Q: The target is a LysM peptidoglycan-binding domain-containing protein from Micrococcales: MGYGIGLPADGPGDCAGPAELFIGTWDGKSITEMLRPENVVDMGPREFAEGEVDYDGQGRVATYTVAAGDVVGVIGERLCIYNGVMIANLNGHKGDEPIQPGEVLVINPEAVPGFEYEDPYG

The starting binder is a nanobody, numbered sequentially along its chain: EVQLVESGGGLVQPGGSLRLSCTTSTSSDIILITGWYRQAPGKQRELVASINRRGKLEYADSMKGRFTISRDNARNTVFLEMNNLTTEDTAVYYCNAPAVDDDLEFYPYWGQGTQVTVSS

The two are predicted to dock like this:
């Protein structure tokens, strides 16, 4: 008996701990990692984060398909990701470039085979 | 903090083989990449091979086909299998592990190095 309608006290406001997206460089190579990926949990749709979450074959959150009106920071909050705005950078957006409805955002690079990071700034 | 212990270096004849090991200490730091670098006398330190958390491998072009990097997560150990060695492979080999600590600060940890000497 997993989740049900009367969720336990560890519902949407009770992330086990924050996950964090790391984007950096070592020896000319880009590093993209979801730190503490076990903490990435879908806490459920809410205003500004109504898109679809998809999982890999191991049950890890892999991608998020953007719904109209979604805001990347709120997507991060829905998924227990402390620095959720970095999801946009991971997916090739720079500065305040908006995410677009229907766009598939990679959330955990480890959960998406063949993902290649393209630094949006060059 | 992460401690790295290299082993497996030594003297070998041309055409021979060696296996280097790099064992990492248990730590709350998150290791992002583990790699092998080498430095021959009078030369700059150069990448030999690396393996990231997803298992993606990278080799310097000159080492492709002769060297193999692999990882044993159960033992916290990364290996470098070196085959068909020549005198040009003589160098100190360093294990390298860039990592992130609990405060999300980035530290590129290095081992002390292990000598590989290829000589008749």
């Amino acid at each position: 008996m997993g989740y049900g309608i009367g969720l336990p006290a560890d519902g949407p406001g009770d992330c086990a701990g924050p996950a964090e997206l790391f984007i950096g460089t070592w020896d000319g190579k880009s590093i993209t990692e979801m730190l503490r990926p076990e903490n990435v949990v879908d806490m459920g749709p809410r205003e500004f984060a109504e898109g679809e979450v998809d999982y890999d074959g191991q049950g890890r959150v892999a991608t998020y398909t953007v719904a109209a009106g979604d805001v990347v920071g709120v997507i991060g909050e829905r998924l227990c990701i402390y620095n959720g705005v970095m999801i946009a950078n991971l997916n090739g957006h720079k500065g305040d470039e908006p995410i677009q409805p229907g766009e598939v955002l990679v959330i955990n690079p480890e959960a998406v085979p063949g993902f290649e990071y393209e630094d949006p700034y060059g | 903090e992460v401690q790295l212990v290299e082993s497996g270096g030594g003297l070998v004849q041309p055409g021979g083989s060696l296996r280097l090991s790099c064992t990492t200490s248990t730590s709350s730091d998150i290791i992002l990449i583990t790699g092998w670098y080498r430095q021959a006398p009078g030369k700059q330190r150069e990448l030999v091979a690396s393996i990231n958390r997803r298992g993606k491998l990278e080799y310097a072009d000159s080492m492709k086909g002769r060297f193999t990097i692999s990882r044993d997560n159960a033992r916290n150990t990364v290996f470098l299998e070196m085959n068909n060695l020549t005198t040009e492979d003589t160098a100190v080999y360093y294990c390298n592990a860039p990592a992130v600590d609990d405060d999300l600060e980035f530290y590129p940890y290095w081992g002390q190095g292990t000598q590989v000497t290829v000589s008749s």

A: Every structure here, and every verdict on how a change affects binding, is computed rather than measured.

Q: What does Arg54His do in the binder's CDR2?

A: Arg54 forms a salt bridge with target Glu33, hydrogen-bonds to the Thr32 backbone and touches Pro109 and Glu110. With histidine, predicted affinity rises, making this variant the incumbent, the design that later changes build on. His54 hydrogen-bonds to Glu33 and still meets Glu110, so a compact polar ring may fit this acidic patch better.

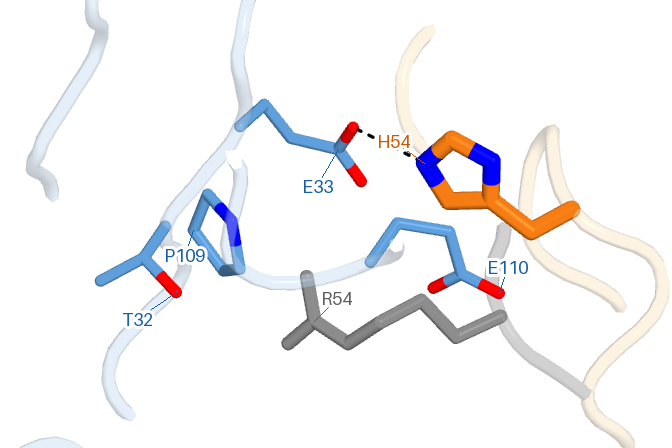
Arg54His near target Thr32, Glu33, Pro109 and Glu110, with the old side chain gray, the new one orange and target residues blue. Dashes in these pictures mark polar contacts in a single prediction; the text goes by what most predictions agree on, which may be fewer bonds.

Q: What about Ile30Ala with Leu104Phe?

A: Ile30 in CDR1 rests on target Leu35, and Leu104 in CDR3 on Glu20. The variant is predicted to bind far more weakly. Ala30 has no stable contact, while Phe104 reaches target Tyr3 and Glu20. Lost hydrophobic cover on Leu35 is a plausible cost, but either change could be responsible.

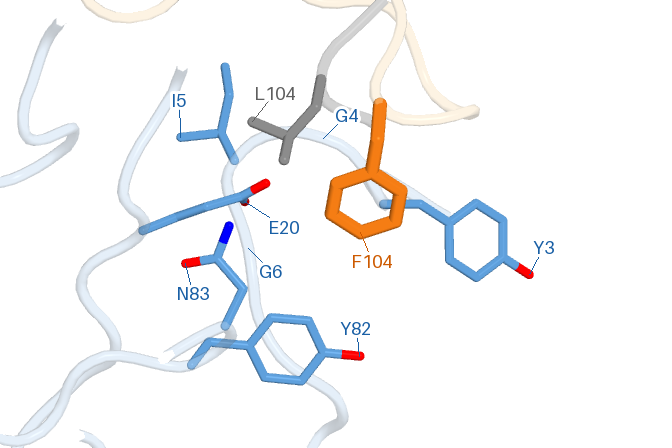
Leu104Phe amid target residues including Tyr3, Glu20 and Asn83.

Q: And Arg53Met with Pro98Tyr?

A: Arg53 in CDR2 makes a salt bridge to target Glu33, and Pro98 in CDR3 lies against Trp26. Predicted affinity falls sharply. The binder cannot be placed reliably, so the new contacts are unknown. Tyrosine may crowd Trp26, and methionine removes a positive charge beside Glu33.

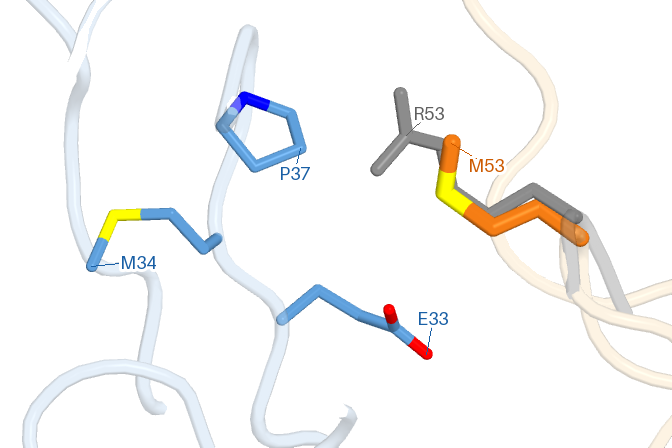
Arg53Met beside target Glu33, Met34 and Pro37.

Q: How does Glu58Arg fare?

A: In the incumbent, Glu58 of CDR2 forms a salt bridge with target Lys29. Reversing its charge gives a much poorer predicted binder, and Glu58 stays. Arg58 still lies against Lys29, probably turning attraction into repulsion.

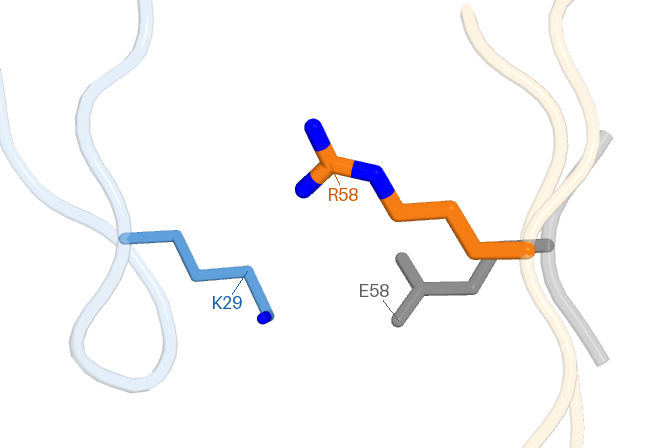
Glu58Arg next to target Lys29.

Q: What if Glu58Arg comes with Pro98Val?

A: Glu58 again starts paired with target Lys29, and Pro98 against Trp26. Together the changes are predicted to boost binding, and both enter the incumbent. Arg58 still touches Lys29 but now makes a salt bridge and a backbone hydrogen bond with target Asp27. Val98 keeps the Trp26 contact, binder Asn96 loses its hydrogen bond and packing there, and target Ile31 trades binder Leu32 for Phe106. Given the result for Arg58 alone, valine perhaps lets the binder settle where arginine can reach Asp27.

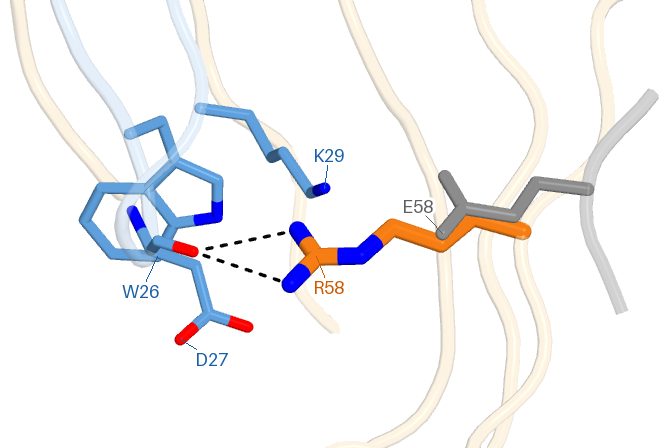
Glu58Arg with target Trp26, Asp27 and Lys29.

Q: What comes of Arg53Lys plus Phe106Met?

A: Arg53 pairs with target Glu33, while Phe106 in CDR3 touches Phe22, Trp26 and Ile31. Predicted affinity is higher, and this becomes the incumbent. Lys53 meets Glu33 without a salt bridge, Met106 keeps Phe22 and Trp26, and binder Arg58 loses its hydrogen bond to the Asp27 backbone. These losses do not explain the gain. Flexible methionine may fit the aromatic rings better, but neither change is isolated.

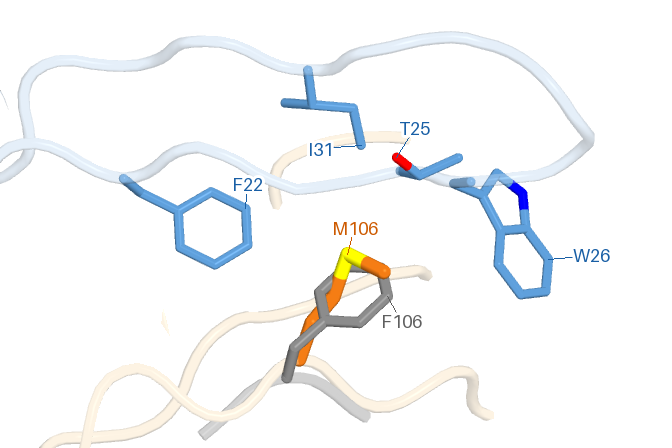
Phe106Met among target Phe22, Thr25, Trp26 and Ile31.

Q: How about Arg58Glu with Leu104Tyr?

A: Arg58 bridges to target Asp27 and touches Lys29, and Leu104 sits against Glu20. Predicted affinity is far lower, so the incumbent stands. Glu58 regains its Lys29 salt bridge, while Tyr104 contacts target Glu20, Leu35 and Arg36, hydrogen-bonding to the last. Those contacts look favorable and leave the drop unexplained, though losing the Asp27 pairing may matter.

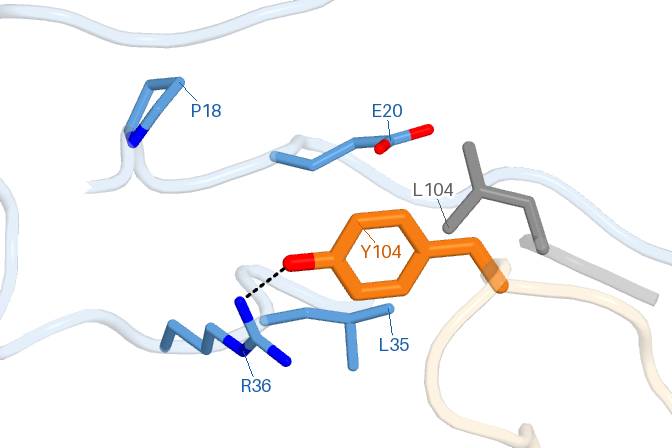
Leu104Tyr near target Pro18, Glu20, Leu35 and Arg36, with the old binder superimposed on the new pose.

Q: What happens with Leu32Gln in CDR1?

A: The incumbent's Leu32 nestles among target Phe22, Ile31 and Glu33. Glutamine is predicted to diminish binding greatly. No dependable arrangement of the complex emerges, but a polar amide probably suits this largely hydrophobic spot poorly.

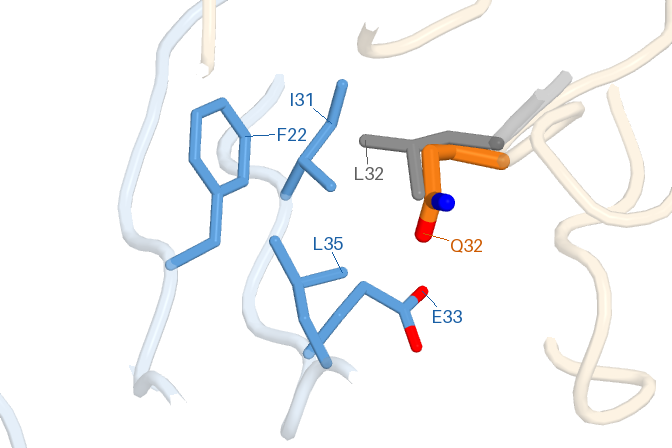
Leu32Gln facing target Phe22, Ile31, Glu33 and Leu35.

Q: And Asn96Asp together with Val98Thr?

A: Both sit in CDR3 by target Trp26, which Val98 presses against and Asn96 only grazes. Predicted affinity falls steeply, and the binder's position becomes uncertain. A new charge or a new hydroxyl could each be costly to bury beside the indole ring.

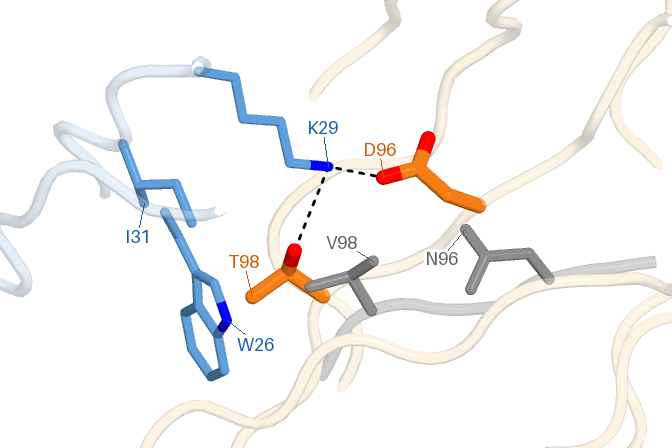
Asn96Asp and Val98Thr near target Trp26, Lys29 and Ile31.

Q: What does Lys53Arg with Leu104Phe give?

A: Lys53 touches target Glu33, and Leu104 touches Glu20. This is a poorer predicted binder, and neither change is kept. Arg53 restores the Glu33 salt bridge, Phe104 adds target Leu35, and binder Arg58 recovers its hydrogen bond to the Asp27 backbone. The contacts do not account for the loss, though each variant with an aromatic residue at 104 fares worse, hinting that a ring fits badly there.

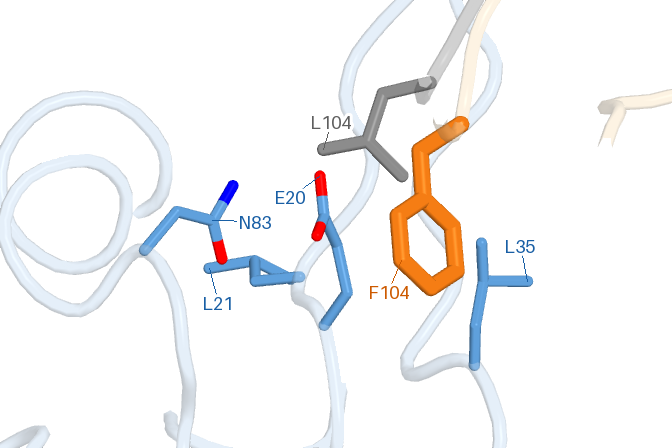
Leu104Phe beside target Glu20, Leu21, Leu35 and Asn83.

Q: What about His54Arg with Val98Leu?

A: His54 hydrogen-bonds to target Glu33 and touches Glu110, while Val98 lies on Trp26. The variant is predicted to bind much more weakly, with no trustworthy model of its contacts. It undoes the earlier gain at 54, and leucine may also be the wrong shape at 98.

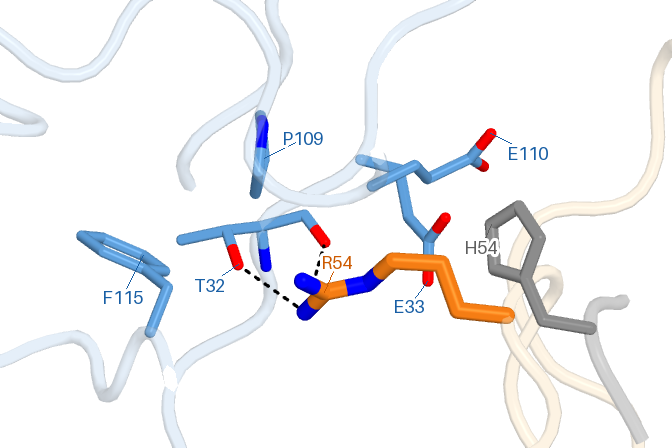
His54Arg with target Thr32, Glu33, Pro109, Glu110 and Phe115.

Q: How does Val98Ile do by itself?

A: Val98's partner is target Trp26. Predicted affinity is essentially unchanged, and the incumbent keeps valine. Ile98 touches the same ring, suggesting that either hydrophobic, beta-branched side chain serves and the extra carbon adds little.

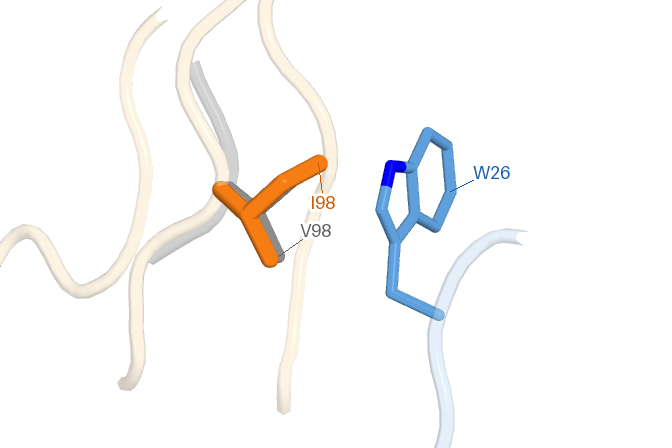
Val98Ile against target Trp26.

Q: And Asn96Ser paired with Val98Thr?

A: Asn96 just brushes target Trp26, and Val98 leans on it. Predicted affinity is much lower, and the binder finds no convincing placement. Threonine resembles valine in shape and appears in both variants that alter 96, so its polarity is a suspect. Both also remove Asn96, however, which might support the loop.

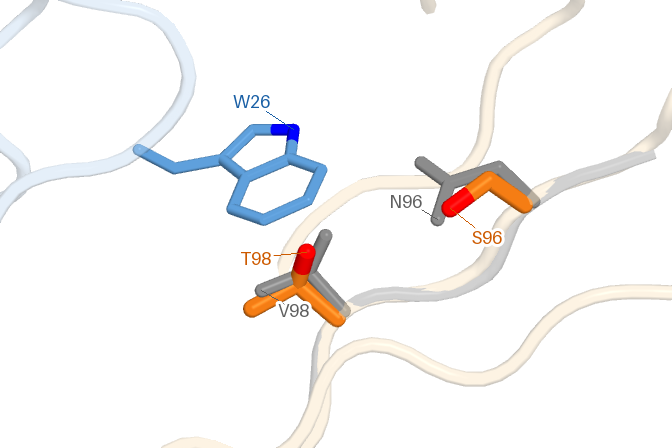
Asn96Ser and Val98Thr by target Trp26, with the variant superimposed on the earlier design's pose.

Q: What follows from His54Arg with Met106Phe?

A: His54 engages target Glu33 and Glu110, and Met106 covers Phe22 and Trp26. Restoring both starting residues is predicted to diminish binding substantially. Arg54 hydrogen-bonds to target Thr32 and keeps Glu110 but leaves Glu33, while Phe106 adds Ile31. Binder Ile33 also reaches Trp26, and Arg58 again bonds to the Asp27 backbone. Losing the Glu33 hydrogen bond may outweigh these additions, though the two changes cannot be separated.

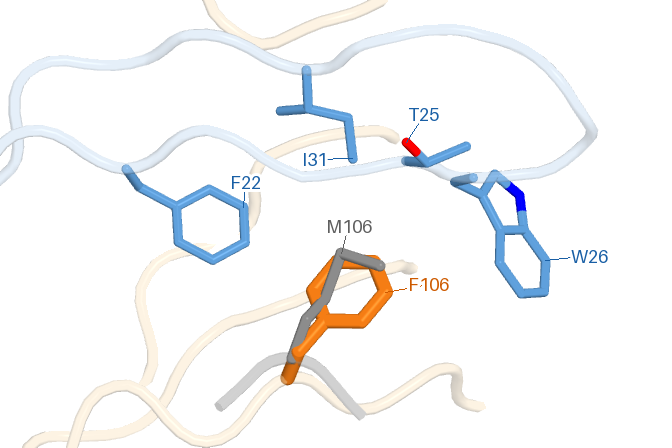
Met106Phe among target Phe22, Thr25, Trp26 and Ile31.

Q: What does Leu32Tyr do?

A: Leu32 fills the space between target Phe22, Ile31 and Glu33. Tyrosine makes a far poorer predicted binder, whose contacts cannot be assigned with confidence. Taken with the glutamine result, this suggests a site that needs a nonpolar side chain of moderate size.

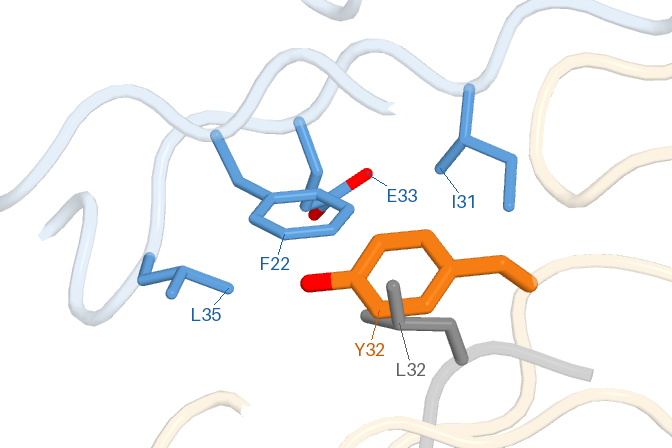
Leu32Tyr facing target Phe22, Ile31, Glu33 and Leu35.

Q: Which design is best overall?

A: It is the incumbent carrying Arg53Lys, Arg54His, Glu58Arg, Pro98Val and Phe106Met. Its interface is modelled with confidence, and it is predicted to bind far more tightly than the start: EVQLVESGGGLVQPGGSLRLSCTTSTSSDIILITGWYRQAPGKQRELVASINKHGKLRYADSMKGRFTISRDNARNTVFLEMNNLTTEDTAVYYCNAVAVDDDLEMYPYWGQGTQVTVSS

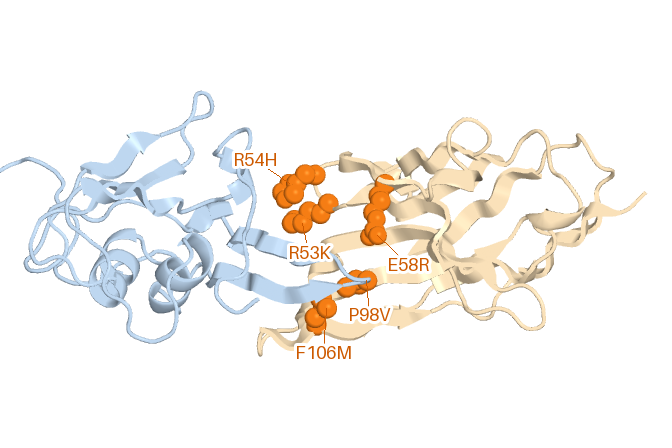
The whole final complex, with the target pale blue, the binder pale orange and side chains that differ from the start as orange spheres.

Q: So what does this target want from a binder?

A: The predictions favor snug hydrophobic cover for its exposed strand residues. Binder Val98, Met106, Pro108 and Trp110 surround target Trp26, while Leu32, Val100 and Met106 meet target Phe22. Binder Ile30 and Ile33 cover target Leu35 and Ile31 respectively, and framework Tyr37 hydrogen-bonds to target Trp26 and Asp27.

Around that core, they favor polar or basic CDR2 residues facing the target's acidic ones: Lys53 by Glu33, His54 by Glu33 and Glu110, and Arg58 by Asp27. Arg58 depends on context, doing well with valine or isoleucine at 98 and badly with proline.

They argue against polar or bulky replacements for binder Leu32. Less firmly, since these changes come in pairs, they disfavor threonine, leucine or tyrosine at 98, aromatic rings at 104, trimming Ile30 and replacing Asn96. Fit appears to matter more than added contacts, which here often accompany lower predicted affinity.